Researcher: The target is a restriction alleviation protein of the Lar family, from Photorhabdus; the chain modelled may be only one domain of it. The binder is a nanobody. Both are numbered sequentially along the chains shown, not by an antibody scheme.
Target sequence: MKDELNLPCECGGTAVLCWSLWGDKYSYRHKCVRCQDESISYDTPEESASAWMKRMSEAIENHFKTQ
Starting nanobody, our first reference: QVQLVESGGGLVQAGGSLRLSCAASGRTSGIRIMGWFRQAQGKEREFVATIALGGGFPYYTNSVKGRFTISRDDATNTVYLQMNSLKPEDTAIYYCAALKPRPGDSRRKGNFDLYWGQGTQVTVSS

Co-folded model of the target and the binder:
């Protein structure tokens, strides 16, 4: 379901799945509706979601290191 | 004002399984991510698995994919880490974390509160 791929943003908002059709090939990305931060595009929705969550997991690691 | 209480750690033989639990209490409204991090002796704390609260989308570090499963009980603010096919290199203190974005001006990245549990030891013998 599309709502399963709504992801949290560092800003407190929600990143939603976006898609584009370029010729006959779909691409997918995440964009935060609050702060407008936007990822690069991926071949599948799951790759886009994984990349966004990688950013979030790294943010947690980096926050810990700066403490 | 978020407390995280971990349980389920212990000693297990290689190939075995453990299930970790992390219960969140206190001001849990607004928690956006929960997850598991681990720290082996002499190493930095590292990412293991995270789950987006709401949609439940999980993300795993490469070394645990296919062996570990993170899940959440939406009703109780509890996350679990099912650890199967355990290896000696999985030995570490496992920490639960919760990310709660700060209210107000949220345009700056990294503007969140991060809460940690006390840690639970997992030891995998060969």
């Amino acid at each position: 379901m599309k709502d399963e791929l709504n992801l949290p943003c560092e800003c407190g908002g929600t990143a939603v799945l976006c898609w584009s059709l370029w010729g006959d090939k779909y691409s997918y990305r995440h964009k935060c509706v609050r702060c407008q931060d936007e990822s690069i595009s991926y071949d599948t929705p799951e790759e886009s979601a994984s990349a966004w969550m990688k950013r979030m997991s790294e943010a947690i690691e980096n926050h810990f290191k700066t403490q | 004002q978020v407390q995280l209480v971990e349980s389920g750690g212990g000693l297990v033989q290689a190939g075995g399984s453990l299930r970790l639990s992390c219960a969140a209490s206190g001001r849990t409204s607004g928690i956006r991510i929960m997850g598991w991090f681990r720290q082996a002796q002499g190493k930095e704390r590292e990412f293991v698995a995270t789950i987006a609260l709401g949609g439940g989308f999980p993300y795993y570090t490469n070394s645990v994919k296919g062996r570990f499963t993170i899940s959440r009980d939406d009703a109780t603010n509890t996350v679990y880490l099912q650890m199967n096919s355990l290896k000696p290199e999985d030995t570490a203190i496992y920490y639960c974390a919760a990310l709660k974005p700060r209210p107000g001006d949220s345009r700056r990245k990294g503007n969140f509160d991060l809460y940690w549990g006390q840690g639970t030891q997992v030891t995998v013998s060969s």
What does the site look like?

Modeller: Its main feature is the target's long C-terminal helix, from Ala49 to Lys65, which offers Met53, Met56 and Ile60 as greasy surface and Lys54 and Lys65 as charge. Beside it lie the short N-terminal helix around Asp3 to Leu5, the strand residues Leu7 and Pro8, and the loop residues Glu10, Cys11 and Arg34. In the starting model, CDR1 and CDR2 cover Pro8 and the first part of the long helix, while CDR3 and some framework residues reach its far end. All of this, structures and verdicts alike, is computed from models of the interface; nothing has been measured.

Researcher: The first round combines Y59N + P101H + S106L. In CDR2, the binder's Tyr59 lies against the target's Ser50, Met53 and Lys54. In CDR3, Pro101 rests on Gly12, and Ser106 makes only slight contact with Cys11 and Arg34. What happens?

Modeller: The variant is predicted to bind far worse, so the reference stays. Asn59 keeps only Met53, and the neighbouring Phe57 loses that same methionine. His101 still meets Gly12, and Leu106 now lies against Arg34. A small polar side chain probably covers the helix less well than tyrosine, though three swaps came together.

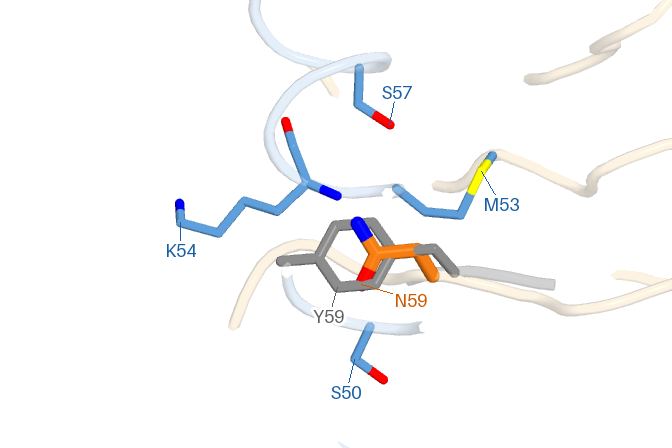
Close-up of Y59N near the target's Ser50, Met53, Lys54 and Ser57, with the old side chain gray, the new one orange and the target's residues blue. Throughout, dashed lines are the polar contacts of just the one model drawn; the discussion ignores those that don't recur across predictions.

Researcher: Next is G54N + K109E. Gly54, in CDR2, has no steady contact with the target. Lys109, in CDR3, touches Glu10 and forms a salt bridge with Asp37, but also sits near the like-charged Arg55.

Modeller: This pair is predicted to bind better and becomes the reference. The side chain of Asn54 hydrogen-bonds to the backbone of the target's Asp3, something glycine has no side chain to do. Glu109 gives up the salt bridge and keeps only a light touch on Glu10. The new hydrogen bond may help, but the round doesn't separate the two swaps.

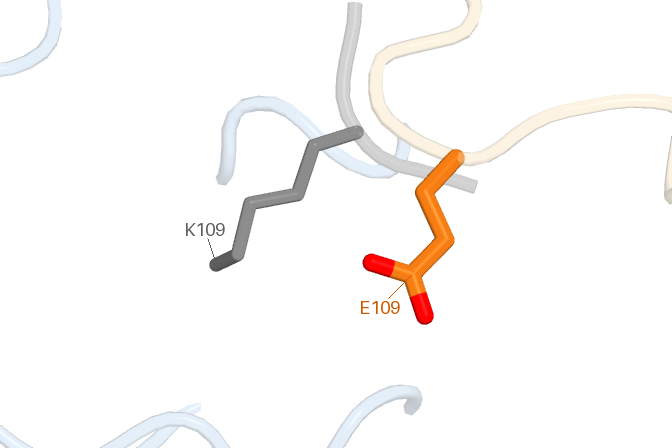
Close-up of K109E, with the old binder laid onto the new pose; no target residue is close enough to be drawn.

Researcher: With those two in place, consider F57I + P103D. Phe57, in CDR2, lies against the target's Leu5, Glu46, Ala49, Ser50 and Met53. Pro103, in CDR3, has no steady contact.

Modeller: Predicted to bind worse, so it is set aside. Ile57 holds Leu5 and Ala49 and picks up Leu7, but loses Glu46, Ser50 and Met53. Asp103 finds no steady partner, and the binder's Tyr59 drops Ser50. The smaller side chain's reduced coverage may matter, but with Asp103 present too, position 57 can't be judged yet.

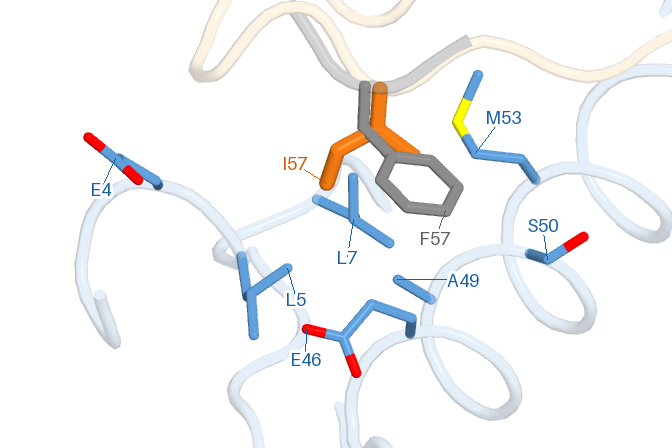
Close-up of F57I near the target's Leu5, Leu7, Ala49, Ser50 and Met53.

Researcher: Now I33A + F57L. Ile33, in CDR1, nestles against the target's Pro8, Met53 and Met56, and Phe57 has the contacts just described for the reference.

Modeller: The prediction is far worse binding, and the reference holds. The model yields no pose reliable enough to read new contacts from. Alanine is much smaller than isoleucine, so lost greasy contact with the two methionines is a plausible cause, but Leu57 could share the blame.

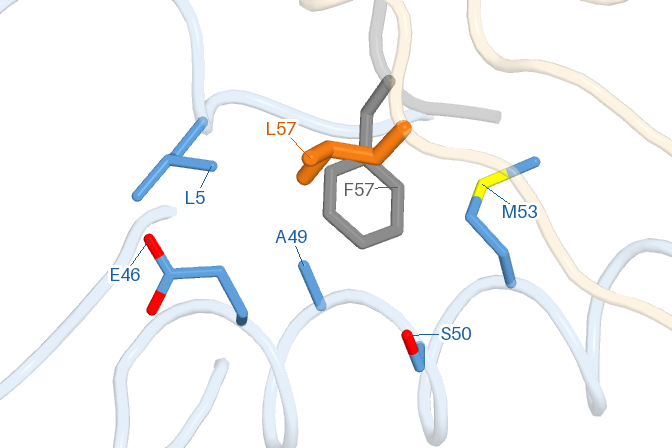
Close-up of F57L near the target's Leu5, Glu46, Ala49, Ser50 and Met53.

Researcher: What about N54G + Y59K? The first undoes an earlier swap, removing the side chain that bonds to Asp3's backbone. The second replaces the tyrosine lying against Ser50, Met53 and Lys54.

Modeller: Far worse binding is predicted, again without a trustworthy pose, and the reference is unchanged. Lys59 would bring a positive charge to where the tyrosine met the target's own Lys54, which probably hurts. How much the return to glycine adds can't be told.

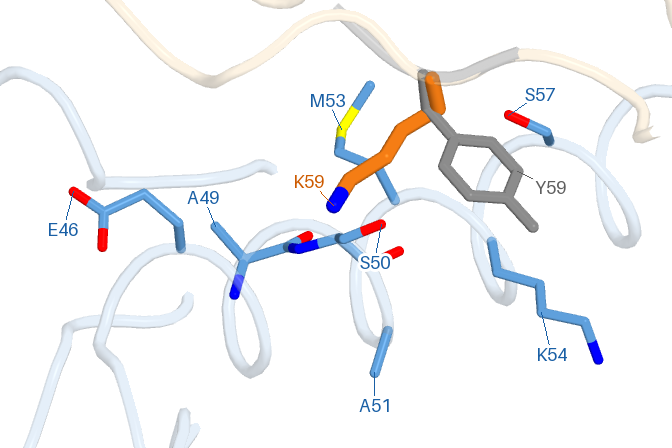
Close-up of Y59K, laid onto the earlier design's pose, near the target's Ser50, Met53, Lys54 and Ser57.

Researcher: The following round is R32M + D105E + G110A. Arg32, in CDR1, rests on the target's Pro8 and hydrogen-bonds to Thr14. In CDR3, Asp105 makes a backbone hydrogen bond to Arg34, and Gly110 pairs backbone to backbone with Glu10.

Modeller: It is predicted to bind worse and is not kept. Met32 stays on Pro8 but loses Thr14, as its side chain is nonpolar. Glu105 and Ala110 merely graze their old partners, while the backbone of Gly104 picks up a hydrogen bond to Arg34. The lost hydrogen bonds are a likely factor, without pointing to one swap.

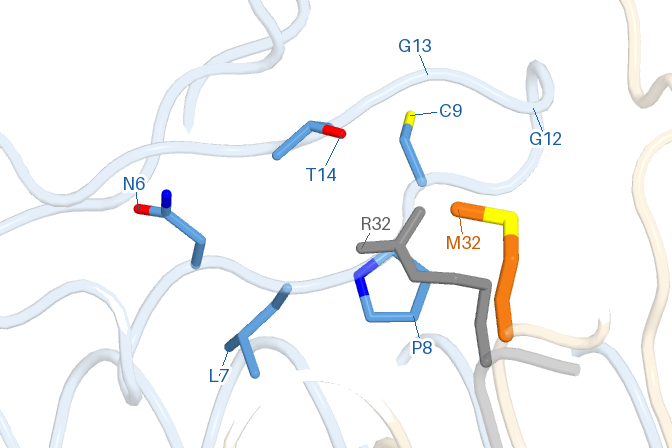
Close-up of R32M near the target's Leu7, Pro8, Gly12, Gly13 and Thr14.

Researcher: Then G104R + R107Y, both in CDR3. Neither Gly104 nor Arg107 has a steady contact in the reference.

Modeller: No real change is predicted, so the reference stays. Arg104 now lies against the target's Arg34, and Tyr107 still touches nothing steadily. The added contact brings two positive charges together, so gain and cost may roughly cancel.

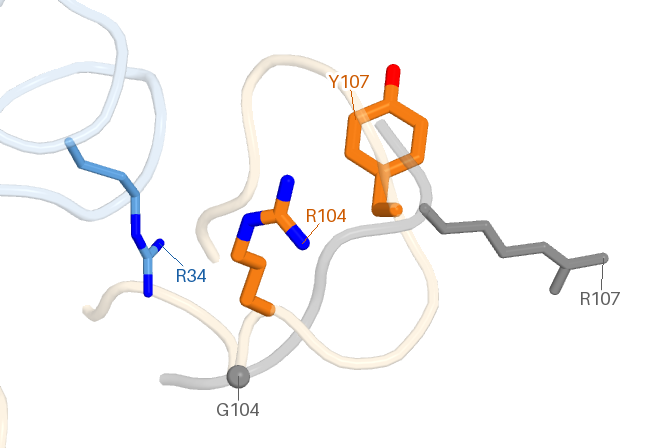
Close-up of G104R and R107Y near the target's Arg34.

Researcher: Let's return to CDR1 with I33V, joined by G55P in CDR2. Ile33 touches Pro8, Met53 and Met56; Gly55 only grazes Glu4.

Modeller: That combination is predicted to bind worse and goes no further. Val33 keeps Pro8 and Met53 but not Met56, in line with its smaller size. Pro55 gains contact with Asp3 and Glu4, yet the neighbouring Asn54 loses its hydrogen bond to Asp3's backbone. Either change could contribute.

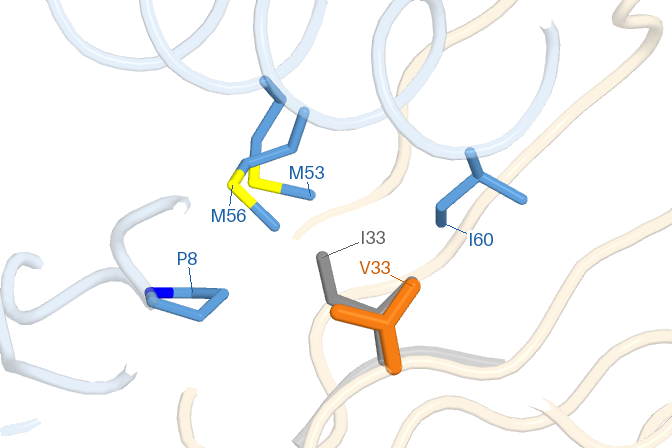
Close-up of I33V near the target's Pro8, Met53, Met56 and Ile60.

Researcher: A52F + N111V comes next. The small Ala52, in CDR2, sits against the target's Met53. Asn111, in CDR3, shares a backbone-to-backbone hydrogen bond with Glu10.

Modeller: Binding is predicted to be far worse, and the reference survives. No dependable pose emerges, so the new contacts are unknown. Phenylalanine is far bulkier than alanine and may not fit at position 52, but Val111 can't be cleared.

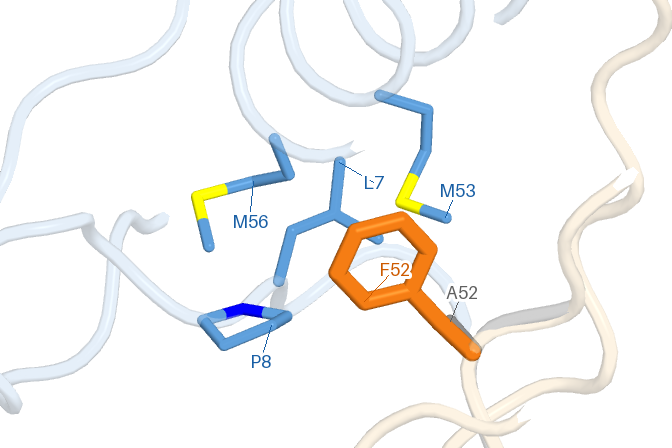
Close-up of A52F, laid onto the earlier design's pose, near the target's Leu7, Pro8, Met53 and Met56.

Researcher: How about F57Y + E109K? Phe57 still spans Leu5, Glu46, Ala49, Ser50 and Met53, and Glu109 only grazes Glu10. The second swap restores the starting lysine.

Modeller: The pair is predicted to bind worse and is dropped. Locally it looks respectable: Tyr57 keeps Leu5, Ala49 and Met53, adds Leu7, and its side chain hydrogen-bonds to Glu46's backbone, while Lys109 lies against Glu10. Elsewhere, Ile33 loses Met53 and Asn54 loses its bond to Asp3. Those distant losses may outweigh the local gains, but the contacts don't settle it.

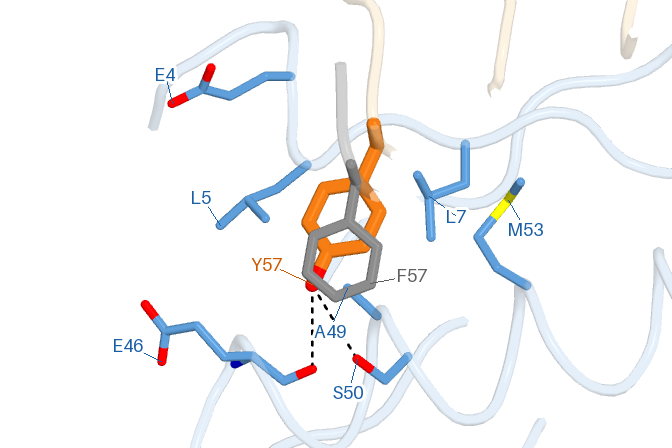
Close-up of F57Y near the target's Leu5, Leu7, Glu46, Ala49 and Met53.

Researcher: Next, R32V + I51F. Arg32 has its contact with Pro8 and hydrogen bond to Thr14; Ile51, in CDR2, just brushes Met53.

Modeller: Worse binding is predicted, and the reference remains. Val32 still meets Pro8 but, being nonpolar, can't replace the hydrogen bond to Thr14. Phe51 does no more with Met53 than isoleucine did. Asn54's bond to Asp3 is missing as well, so the cause isn't pinned to one position.

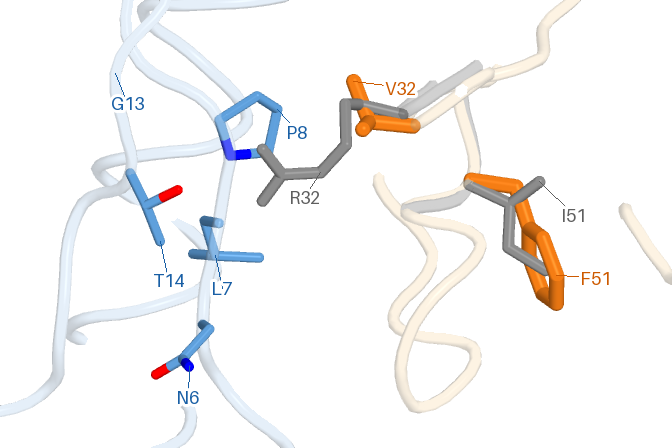
Close-up of R32V and I51F near the target's Leu7, Pro8, Gly13 and Thr14.

Researcher: Now R32Q + F57I, a polar replacement for the same arginine together with a second look at isoleucine in place of Phe57.

Modeller: The two are predicted to bind about as well as the reference, which therefore stays. Gln32 keeps Pro8 but not the bond to Thr14. Ile57 covers Leu5, Leu7 and Ala49, and Asn54 now also touches Glu4, while Tyr59 loses Ser50. In this setting, at least, a smaller greasy residue at 57 seems tolerable.

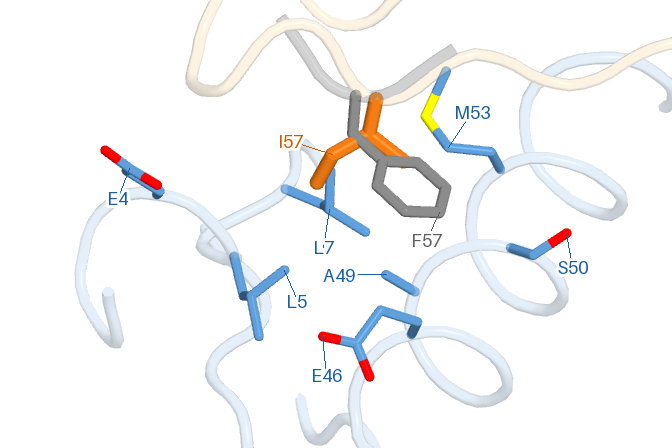
Close-up of F57I near the target's Leu5, Leu7, Ala49, Ser50 and Met53.

Researcher: Then N54G + F57I + P101W. Asn54 bonds to Asp3's backbone, Phe57 lies across Leu5 and Met53 among others, and Pro101 rests on Gly12.

Modeller: Far worse binding is the prediction, so nothing carries forward. Trp101 actually gains, touching Pro8 and Gly12 and bonding through its side chain to Gly12's backbone. Ile57 holds Leu5, Leu7, Ala49 and Met53. Gly54, however, only skims Glu4, and the framework residue Trp116 loses Ile60. The missing asparagine side chain is a reasonable suspect, though not an isolated one.

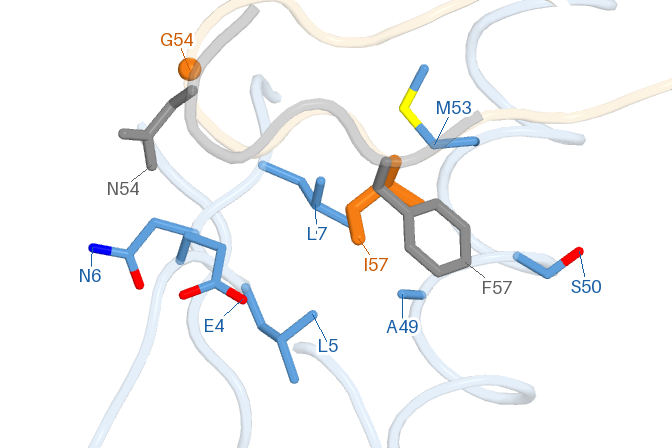
Close-up of F57I and N54G near the target's Leu5, Asn6, Leu7, Ala49 and Met53.

Researcher: Next up is Y59F + G110Q + N111Q. Tyr59 lies on Ser50, Met53 and Lys54; Gly110 and Asn111 each pair backbone to backbone with Glu10.

Modeller: The predicted binding is essentially level, and the reference stays. Phe59 keeps all three of tyrosine's contacts, which suggests the aromatic ring matters more there than the hydroxyl. Gln110 lies against Glu10, and Gln111 lightly touches Glu10, Cys11 and Gly12, though the backbone pairing is lost.

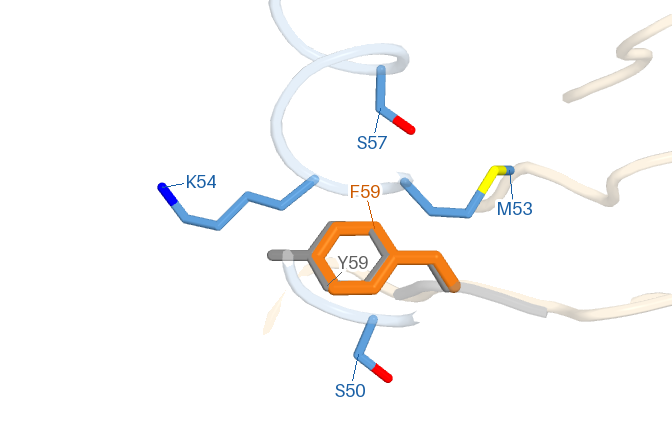
Close-up of Y59F near the target's Ser50, Met53, Lys54 and Ser57.

Researcher: And G55A + F57V + L114M? Gly55 grazes Glu4, Phe57 has its broad contact, and Leu114, in CDR3, sits against the target's Ile60 and His63.

Modeller: It is predicted to bind far worse and is rejected. Val57 reaches Leu7, Ala49 and Met53 but not Leu5, and Met114 loses His63. Ala55 adds only faint touches. The framework residue Glu44 also loses its salt bridge with the target's Lys65, and losing that pairing of opposite charges probably costs something. No single swap can be blamed.

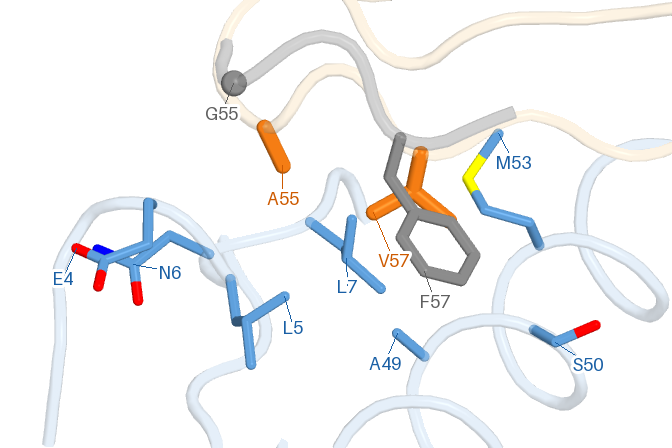
Close-up of F57V and G55A near the target's Glu4, Leu5, Leu7, Ala49 and Met53.

Researcher: Consider L99R + P101L, both in CDR3. Leu99 lies against Ile60, and Pro101 against Gly12.

Modeller: Predicted to bind worse; the reference holds. Arg99 stays beside Ile60, touches Glu10 and bonds through its side chain to Glu10's backbone. Leu101 keeps Gly12. Elsewhere, Ile33 loses Met53 and Asn54 loses Asp3. Placing a charge beside greasy Ile60 may be unfavourable, but Leu101 changed too.

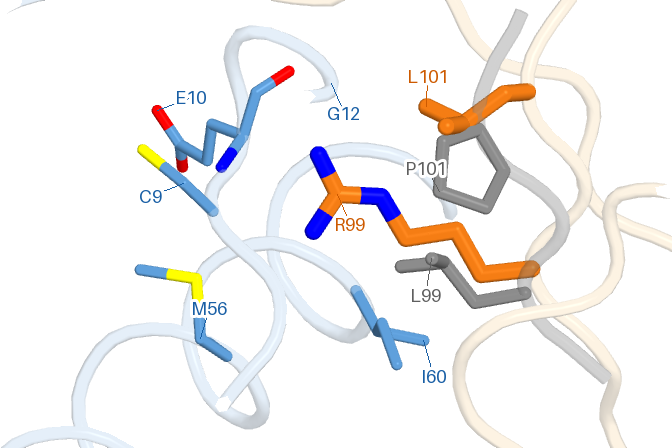
Close-up of L99R and P101L near the target's Glu10, Gly12, Met56 and Ile60.

Researcher: The next round is F57I + S106G + G110Y. Phe57 has its usual contacts, Ser106 merely grazes Arg34, and Gly110 pairs with Glu10 through the backbone.

Modeller: This one is predicted to bind better, and all three swaps enter the reference. Tyr110 spreads over Glu10, Ala59, Asn62 and His63, a stretch glycine has no side chain to cover. Ile57 meets Leu5, Leu7, Ala49 and Met53. Gly106 touches nothing steadily, but the backbone of nearby Gly104 now bonds to Arg34. The tyrosine's added contact is the most visible gain, though the trio was judged as a whole.

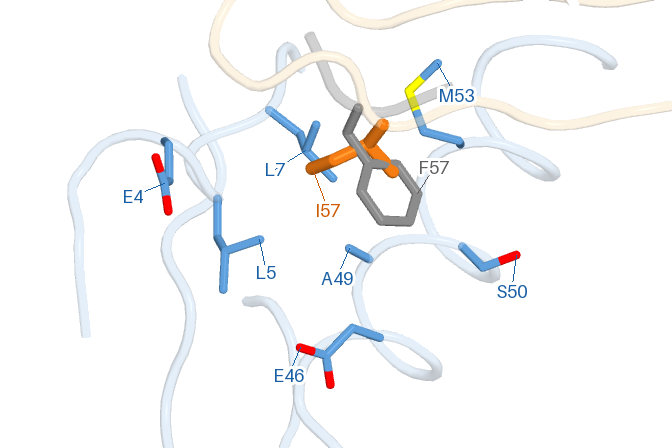
Close-up of F57I near the target's Leu5, Leu7, Ala49, Ser50 and Met53.

Researcher: From that reference, R32T + N54G + Y110G. Arg32 now touches only Pro8. Asn54's side chain bonds to the backbones of Asp3 and Asn6 and lies against Glu4. Tyr110 has the contacts just listed.

Modeller: The prediction is far worse binding, so the reference is untouched. Thr32 keeps Pro8, but neither new glycine has a steady contact, and Phe112 loses Ala59. Removing two well-used side chains likely accounts for much of the drop, in proportions the round can't reveal.

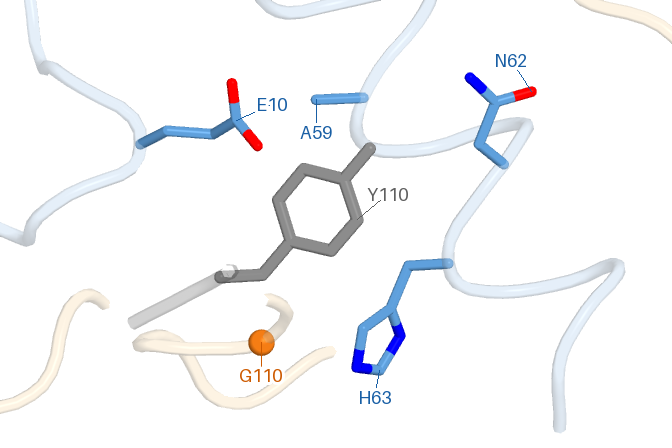
Close-up of Y110G near the target's Glu10, Ala59, Asn62 and His63.

Researcher: Now T50I + E109K. Thr50, in CDR2, hydrogen-bonds to the target's Ser57, and Glu109 grazes Glu10.

Modeller: The pair is predicted to bind better and becomes the reference. Ile50 gives up the hydrogen bond but lies against Met53, Met56 and Ser57, a greasy residue meeting two greasy methionines, which plausibly helps. Lys109 touches Glu10 as lightly as glutamate did. Framework residues Phe37 and Phe47 gain Phe64 and Glu61, so the credit remains shared.

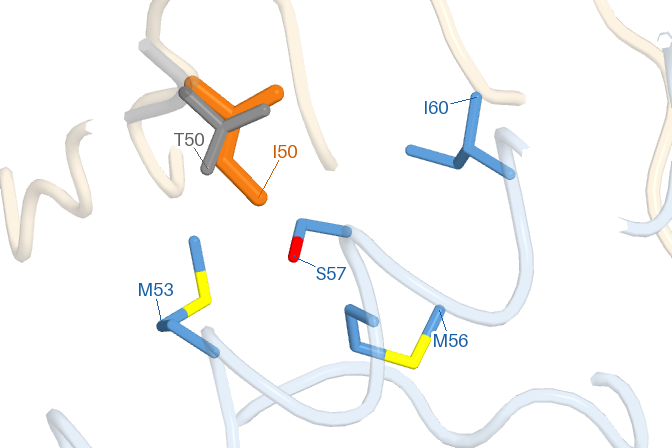
Close-up of T50I near the target's Met53, Met56, Ser57 and Ile60.

Researcher: Where does that leave the design?

Modeller: That was the last round, so this reference is the overall best, predicted to bind far better than the start. It differs by T50I, G54N, F57I, S106G and G110Y; position 109 is back to its original lysine.
Final nanobody: QVQLVESGGGLVQAGGSLRLSCAASGRTSGIRIMGWFRQAQGKEREFVAIIALNGGIPYYTNSVKGRFTISRDDATNTVYLQMNSLKPEDTAIYYCAALKPRPGDGRRKYNFDLYWGQGTQVTVSS

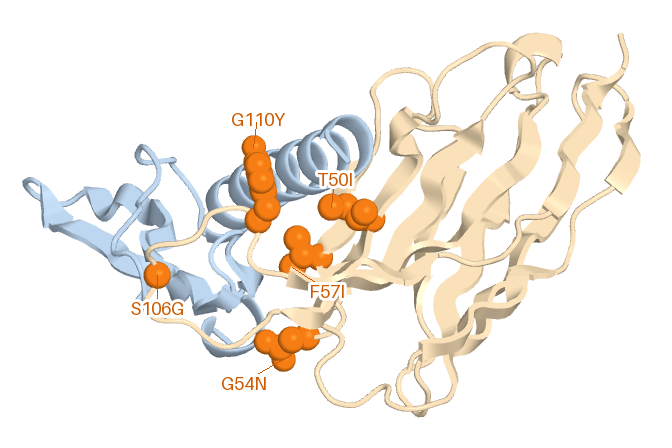
The whole final complex, with the target pale blue, the binder pale orange and the side chains that differ from the start shown as orange spheres.

Researcher: So what does this target want from a binder?

Modeller: The predictions favor a greasy CDR1 and CDR2 surface against Met53 and Met56: isoleucine at 33 and 50, and something small at 52. Trimming Ile33 or enlarging Ala52 appears only in losing rounds, always with a partner swap. Position 59 favors an aromatic ring; phenylalanine holds level, while asparagine and lysine sit in far worse combinations. Avoid a positive charge there, near Lys54.

At 54, asparagine looks valuable for its bond to the backbone near Asp3. All three rounds that return it to glycine fall far behind, though never with that swap alone. Position 57 needs a greasy side chain, but its best shape is unsettled: isoleucine appears in better, level and losing rounds.

In CDR3, a large side chain at 110 is favored, with tyrosine covering Ala59, Asn62 and His63. Leucines at 99 and 114 suit Ile60, and their replacements appear only in losing rounds. Pro101 is also best left alone on present evidence. In the framework, keep Glu44 for its salt bridge with Lys65.

Two positions stay open. Arg32 can bond to Thr14, yet glutamine there comes out level in company with F57I. At 109, both glutamate and lysine occur in improving pairs, so neither charge is clearly preferred. Single swaps at these positions would teach the most, and only experiment can show whether the design binds at all.